# A nanobody against an MSP domain protein from Heligmosomoides polygyrus

One methionine anchors this site: it lies on a strand of the target, an MSP domain-containing protein from Heligmosomoides polygyrus, where the nanobody's CDR2 and CDR3 loops converge. Every structure and binding outcome here comes from computation, not measurement.

Target: MPFKIEPAEVTLPAAGGQSTHQLQNNTDKKMMFKVKSSNNDEYRVKPVFGFIEPTGNASIEVIRLNGAPCNDRLVVQFAPAPSDATDAKEAFGKVEEPMAMFTINLTAT

Starting nanobody: DVQLVESGGGSVQAGGSLRLSCAASGKTSSIQQMGWFRQAPGKEREGVAAGAPNLDYTYYADSVKGRFTVSLDNAENTVYLQMNSLKPEDTALYYCAAASIVLTGSFRKEAVNYWGQGTQVTVSS

Structure prediction before any mutation:
Amino acid sequence: MPFKIEPAEVTLPAAGGQSTHQLQNNTDKKMMFKVKSSNNDEYRVKPVFGFIEPTGNASIEVIRLNGAPCNDRLVVQFAPAPSDATDAKEAFGKVEEPMAMFTINLTAT
Amino acid sequence: DVQLVESGGGSVQAGGSLRLSCAASGKTSSIQQMGWFRQAPGKEREGVAAGAPNLDYTYYADSVKGRFTVSLDNAENTVYLQMNSLKPEDTALYYCAAASIVLTGSFRKEAVNYWGQGTQVTVSS
């Protein structure tokens, strides 16, 4: 598996909560990621862009705000990072199609 | 674990149609992509078509574009392959496959986590 996300899903209280997810880069290439949320009203993600060194890891924090119980998704996109890139958001703006995508299921109860 | 059970294979004349089904059971929440591979005698297993339950994303091999349509029924955890305008070269053992990540632009056997047992499709001239 070139990439892994742990945990791949989470259940949080609808009134609020927080989880941390580890993004694993199991390739020999520097990677970058972008996180998209199906629900930007009740969820915040930190960071939404980042780099992951070859064979390295990065963490994202998922923050649930008060709202109605529902099911939502985060989609994490992965793409090779240019070797001279210093800003993942800027570098991702040049990507036409990501190399891989991974969905994290979010349940609020 | 995930179990995949295929159905719908059979024999048809060239130009005919078949519809394959594959029902997933078990830990289906781990599935990020579902689709179909095929293996003709003496050939490598190749990706045919795939969809993603949680994304508006599909993949088709060039050899089947315009003839085959993959679809998913998320409520039933089922993937379908509608095969139209069948040709003798489509004759193969067709495998349902599920992956725990979506790789774009391909559906490669090295990314597959779960395999079905296969269903035979035979297209006579």

Numbering is sequential along each chain, not by an antibody scheme. Residues are the binder's unless marked as the target's.

The methionine is target Met101. Leu55, Tyr57 and Val102 rest against it, while the backbones of Val102 and Thr104 hydrogen-bond to its strand. Each mutant is built on and compared with the incumbent, the best design so far.

## CDR2 and the CDR3 strand contact

Q: Leu55 in CDR2 lies against target Val75 and Met101. In which direction does Leu55→Pro push predicted binding?

A: Sharply downward, and the starting design remains the incumbent. No reliable pose emerges. Proline probably cannot reach across this hydrophobic patch, and may distort the loop.

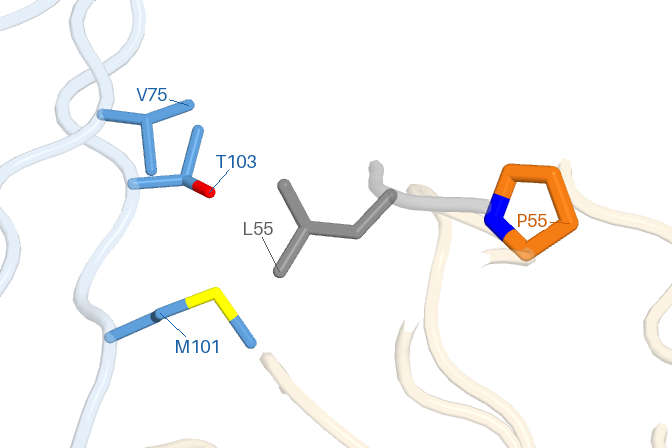
Leu55→Pro, overlaid on the earlier pose, near target Val75, Met101 and Thr103, with the old side chain gray, the new one orange and target residues blue. Each close-up shows one of several predicted models, with close polar atoms joined by dashes; a bond that most other predictions lack is treated as absent in the text.

Q: Ser29 in CDR1 grazes target Glu9 and Asn105. Thr104 in CDR3 contacts target Glu97, Pro98 and Met99, hydrogen-bonding to the backbone of the last two. Do Ser29→His and Thr104→Tyr undermine the incumbent's modelled binding?

A: Yes, they undermine it and are dropped. His29 gains a hydrogen bond to target Glu9. Tyr104 keeps the backbone pairing with target Met99 but loses the packing there and threonine's side-chain hydrogen bonds. The ring may fit poorly, though neither edit is tested alone.

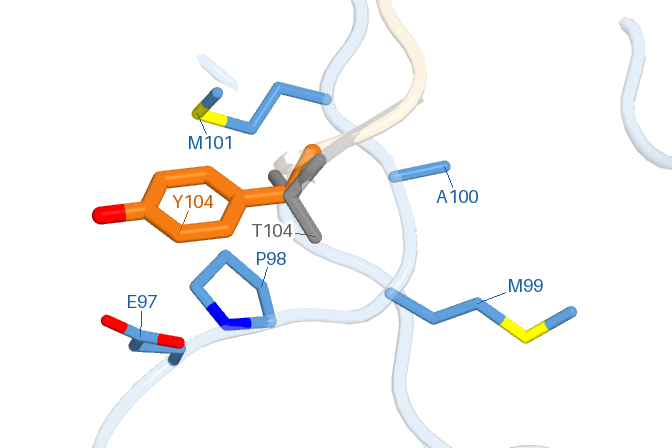
Thr104→Tyr beside target Glu97 through Met101.

Q: Val102 in CDR3 pairs backbones with target Met101 and leans on it; Thr104 does likewise with target Met99. Does predicted binding rise after Val102→Ser and Thr104→Tyr?

A: No, it falls steeply, and the incumbent stays. The complex cannot be placed with confidence. Since Tyr104 still allows a pose in the previous mutant, suspicion falls on serine, which offers less nonpolar surface and favors strands less than valine.

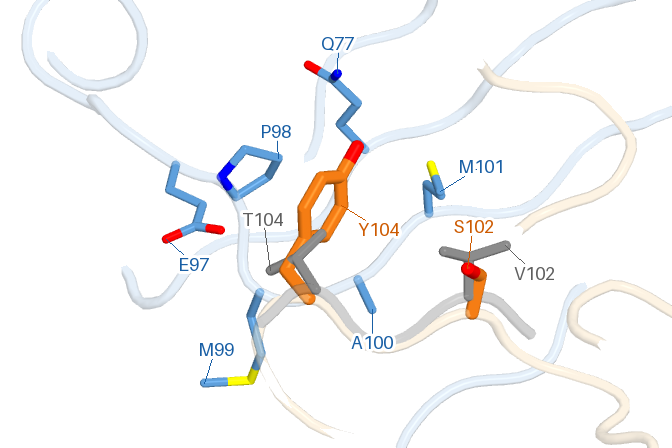
Thr104→Tyr and Val102→Ser near target Gln77 and Glu97 through Met101.

Q: The same Val102 and Thr104 hold target Met101 and Met99. If only improvements are worth making, does Val102→Tyr with Thr104→Glu qualify?

A: It doesn't; predicted binding drops far, with no dependable pose. Tyrosine may crowd the strand, and glutamate would bring negative charge near target Glu97. Either could be responsible.

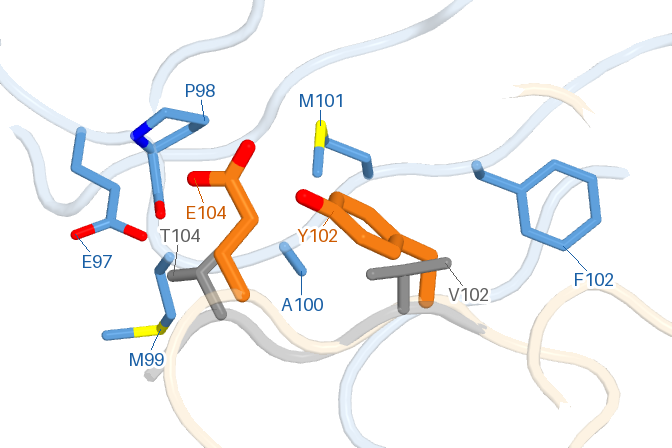
Thr104→Glu and Val102→Tyr, overlaid on the earlier pose, beside target Glu97 through Phe102.

Q: Leu55 covers target Val75 and Met101. In what direction, if any, does Leu55→Ile move predicted binding?

A: It stays about level, so leucine is kept. Isoleucine touches the same residues, suggesting that this patch accepts an aliphatic side chain of this size with either branching.

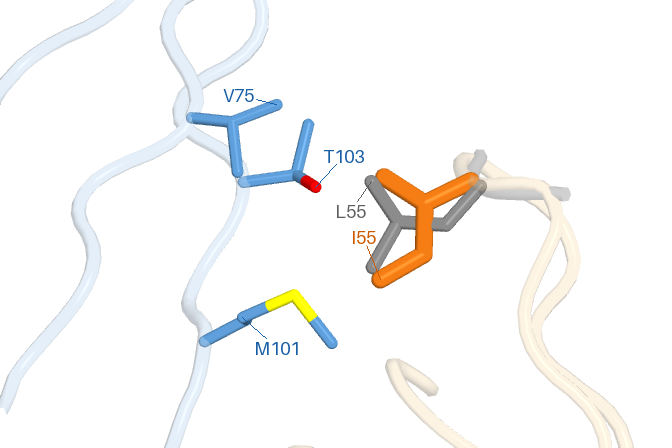
Leu55→Ile near target Val75, Met101 and Thr103.

Q: In CDR3, Ile101 nestles among target Met1, Phe3, Ala100 and Phe102, while Leu103 brushes target Pro2, Met99 and Ala100. With Ile101→Pro and Leu103→Arg, is the modelled complex more or less stable?

A: Much less stable, and the pair is discarded. No convincing pose remains. Proline could disrupt both the hydrophobic packing and the neighboring backbone pairing, while arginine adds charge beside nonpolar residues. Their shares cannot be separated.

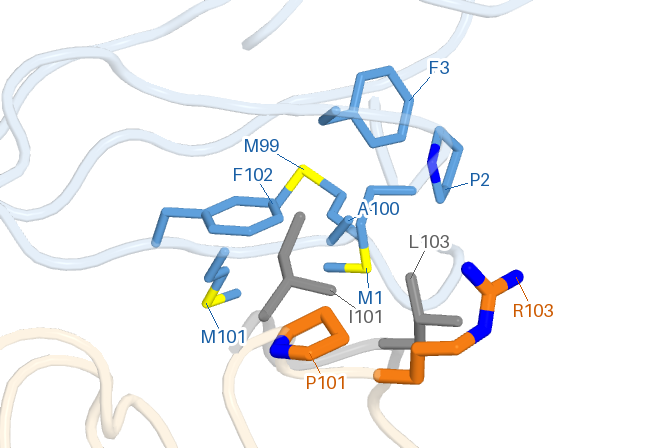
Ile101→Pro and Leu103→Arg near target Met1 through Phe3 and Met99 through Phe102.

Q: Pro53 in CDR2 has no lasting target contact, whereas Thr104 pairs backbones with target Met99. Which way do Pro53→Ile and Thr104→Pro push predicted binding?

A: Far downward, leaving the incumbent in place. The pose becomes uncertain. Proline at 104 has no backbone NH to donate and probably spoils the pairing, though losing Pro53 could also reshape CDR2.

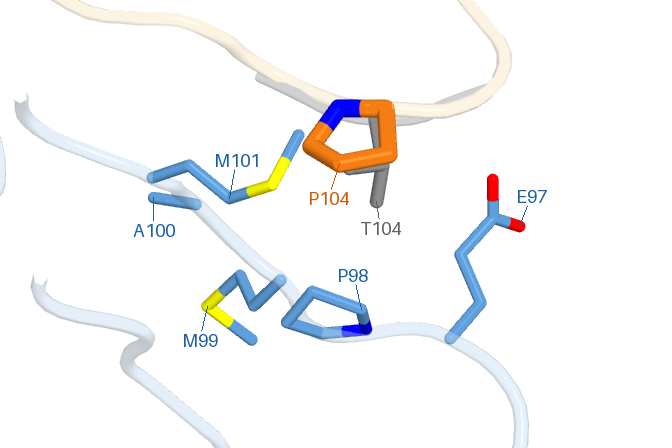
Thr104→Pro beside target Glu97 through Met101.

## Around target Thr103 and Met1

Q: Gln32 in CDR1 rests on target Phe102 and Thr103 and hydrogen-bonds to the latter's backbone. Does Gln32→Ala undermine the incumbent's predicted binding?

A: Yes, severely, so glutamine stays. Alanine only skims target Thr103, and Asn54 loses its packing there too. Ser29 gains a backbone hydrogen bond with target Asn105 and Leu103 settles on target Pro2, without making up the loss. This lone edit suggests that glutamine's reach and amide matter: it can both cover the strand and bond to it.

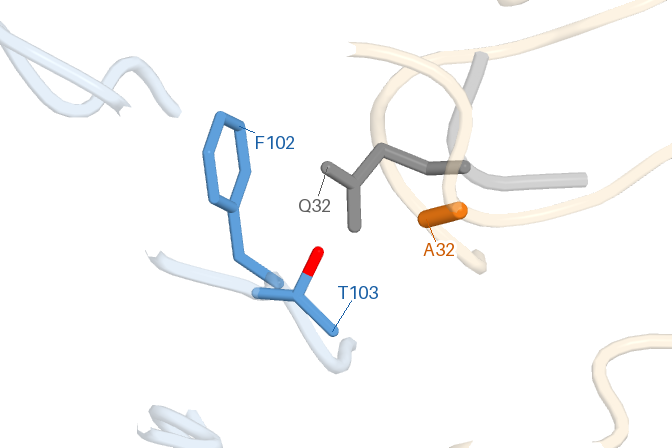
Gln32→Ala beside target Phe102 and Thr103.

Q: Asn54 in CDR2 sits against target Arg73 and Thr103. Does predicted binding rise after Asn54→Lys?

A: No, it stays roughly flat, and asparagine is retained. Lysine keeps target Thr103 and trades target Arg73 for Asn105. The flexible chain may simply turn away from the like charge, exchanging one contact for a comparable one.

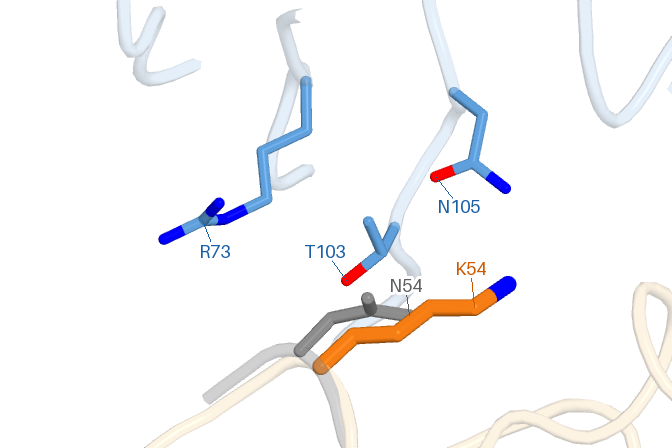
Asn54→Lys near target Arg73, Thr103 and Asn105.

Q: Ser100 in CDR3 makes only glancing contact with target Met1 and Phe102. On a budget reserved for improvements, does Ser100→Arg qualify?

A: It qualifies; predicted binding goes up, and this mutant becomes the incumbent. Arginine touches the same residues just as lightly. The gain belongs to this edit, but the contacts do not explain it.

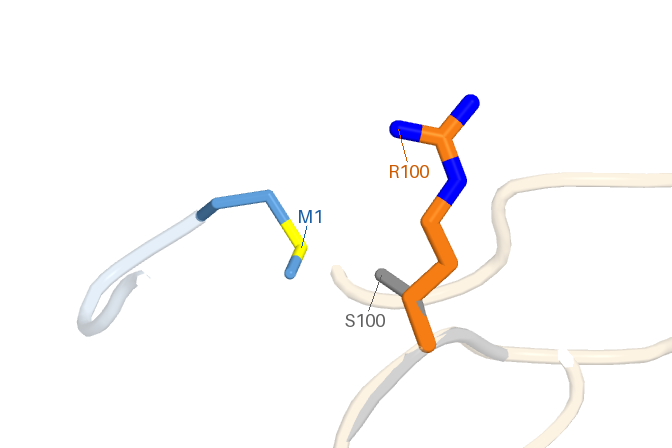
Ser100→Arg beside target Met1.

Q: Asn54 now has a backbone hydrogen bond with target Arg73 and rests on target Thr103; Arg100 grazes target Met1 and Phe102. Where, if anywhere, do Asn54→Gln and Arg100→Asn move predicted binding?

A: Downward, so both are dropped. The contacts are essentially unchanged. Giving up the helpful arginine is a plausible cause, but glutamine may contribute.

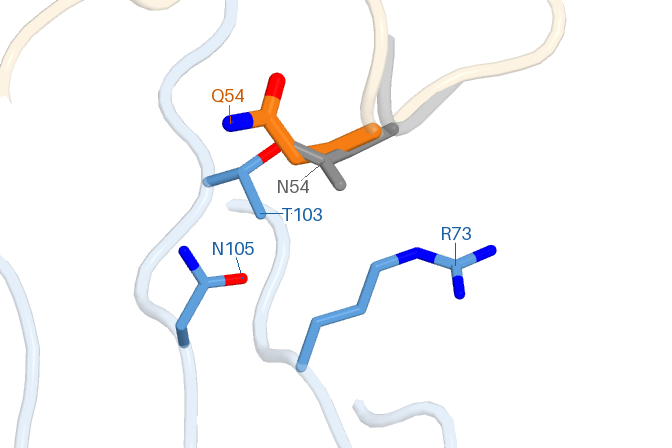
Asn54→Gln near target Arg73, Thr103 and Asn105.

Q: Thr28 in CDR1 makes no steady target contact, while Asn54 engages target Arg73 and Thr103. With Thr28→Ile and Asn54→Gln, is the modelled complex more or less stable?

A: Much less stable; the incumbent holds. Ile28 stays clear of the target, and Gln54 loses the hydrogen bond, only brushing target Arg73, Thr103 and Asn105. Because glutamine keeps that bond in the previous mutant, an indirect effect of Ile28 on the loops is possible.

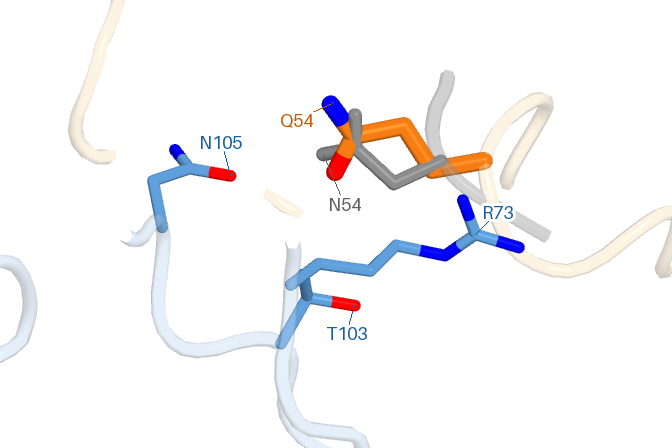
Asn54→Gln, in the mutant with Ile28, near target Arg73, Thr103 and Asn105.

## The length of CDR3 and its CDR2 neighbors

Q: Ala52 in CDR2 has no regular target contact. Thr104 touches target Glu97 and Pro98 and hydrogen-bonds to the backbone of target Pro98 and Met99. In which direction do Ala52→Ser and Thr104→Val push predicted binding?

A: Upward, and both edits enter the incumbent. Valine gives up the hydroxyl's hydrogen bonds but keeps the backbone pairing with target Met99 and packs along target Glu97 through Met101. Ile101 loses its contact with target Ala100. A nonpolar side chain of threonine's shape probably suits this methionine-rich stretch, although Ser52, still off the interface, may help indirectly.

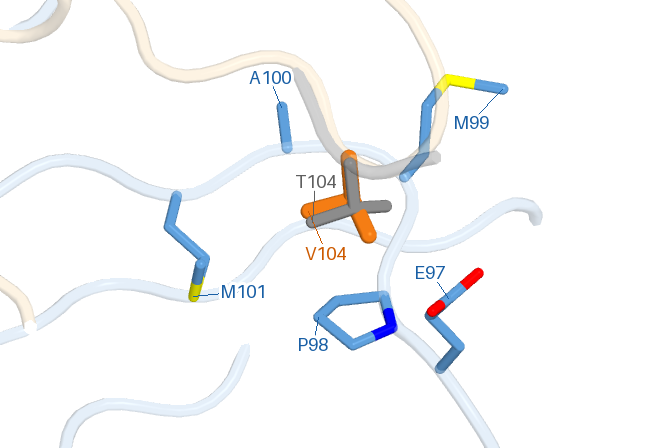
Thr104→Val beside target Glu97 through Met101.

Q: Leu103 lightly touches target Pro2, Met99 and Ala100. Does Leu103→Ser undermine the incumbent's modelled binding?

A: No, it keeps pace, but is not carried forward. Serine makes no lasting contact; Ile101 picks up target Met101, and Gln32 loses its packing on target Thr103. Leucine's side chain apparently contributes little, consistent with side chains alternating direction along a strand: positions 102 and 104 do the packing on either side.

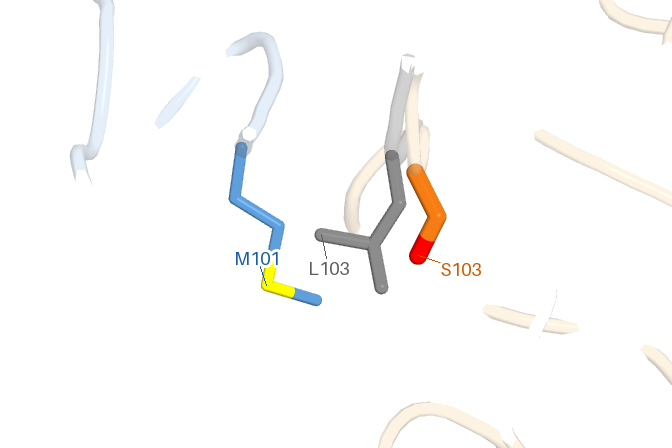
Leu103→Ser near target Met101, with the old binder overlaid on the new pose.

Q: At the ends of CDR3, Ala99 has no steady target contact and Asn113 just reaches target Met1. Does predicted binding rise after Ala99→Leu and Asn113→Gly?

A: Yes, it rises, and this mutant takes over as incumbent. Neither new residue holds a contact with the target, so the interface offers no direct explanation. The pair might help CDR3 adopt its bound shape, but neither edit can be credited alone.

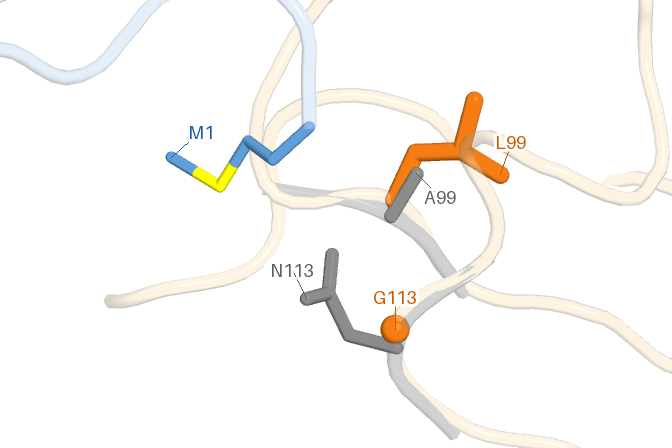
Asn113→Gly and Ala99→Leu, shown with target Met1.

Q: Leu55 lies on target Val75 and Met101, and Ile101 now sits against target Pro2, Phe3 and Phe102. If only improvements earn a place, does Leu55→Phe with Ile101→Lys qualify?

A: It doesn't; predicted binding falls heavily, and no trustworthy pose is found. Lysine would put a charge among hydrophobic rings, and phenylalanine may be too bulky for a spot that suits leucine and isoleucine. Either or both could be at fault.

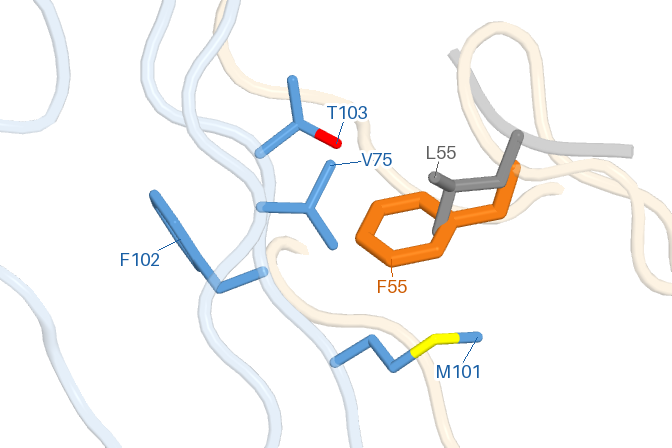
Leu55→Phe, overlaid on the earlier pose, near target Val75, Met101, Phe102 and Thr103.

Q: Asn54 rests on target Thr103, and Val104 runs along target Glu97 through Met101, pairing backbones with target Met99. In what direction, if any, do Asn54→Glu and Val104→Tyr move predicted binding?

A: Steeply downward, so the incumbent stands. The mutant has no well-defined pose. Every mutant with Tyr104 fares worse, which suggests a poor fit for the ring, but it always comes with another edit, and Glu54 may share the blame.

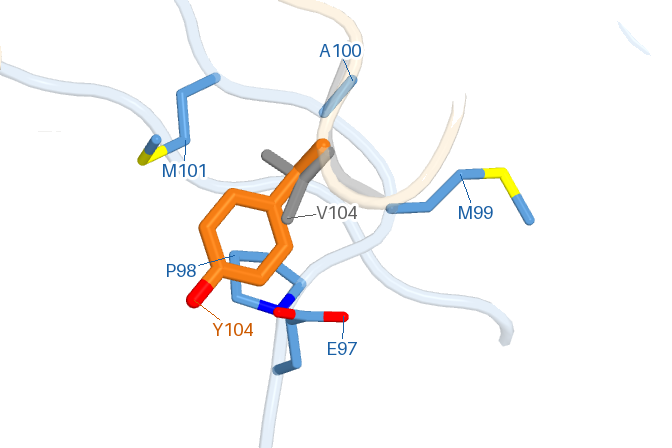
Val104→Tyr, overlaid on the earlier pose, beside target Glu97 through Met101.

## The assembled interface

The best design overall carries Ala52→Ser, Ala99→Leu, Ser100→Arg, Thr104→Val and Asn113→Gly. It is predicted to bind far better than the start, with a confidently modelled interface in which Arg100 now packs against target Met1.

Final nanobody: DVQLVESGGGSVQAGGSLRLSCAASGKTSSIQQMGWFRQAPGKEREGVAAGSPNLDYTYYADSVKGRFTVSLDNAENTVYLQMNSLKPEDTALYYCAALRIVLVGSFRKEAVGYWGQGTQVTVSS

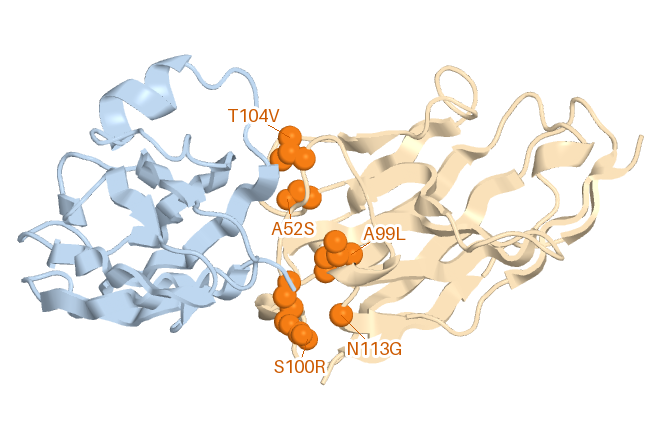
The whole final complex, with the target pale blue, the binder pale orange and side chains that differ from the start as orange spheres.

## What the target wants from a binder

The predictions favor a CDR3 that pairs its backbone with target Met99 and Met101, using compact, β-branched, nonpolar residues: valine at 102 and 104. Beside them, they favor Ile101 against target Pro2, Phe3 and Phe102. In CDR2, leucine or isoleucine at 55 covers target Val75 and Met101, supported by Tyr57, which is never varied. Gln32 supplies an important polar contact, reaching the backbone of target Thr103.

Arginine is favored over serine at 100. Ser52 is favored in company with Val104, and Leu99 together with Gly113, although positions 52, 99 and 113 make no steady target contact. Position 103 tolerates serine, and 54 tolerates lysine.

The clearest things to avoid, by these predictions, are proline at 55 and shortening Gln32 to alanine. Paired edits also argue, less decisively, against proline or charge at 101 and 104, tyrosine at 102 or 104, serine at 102, phenylalanine at 55, and glutamine or glutamate at 54.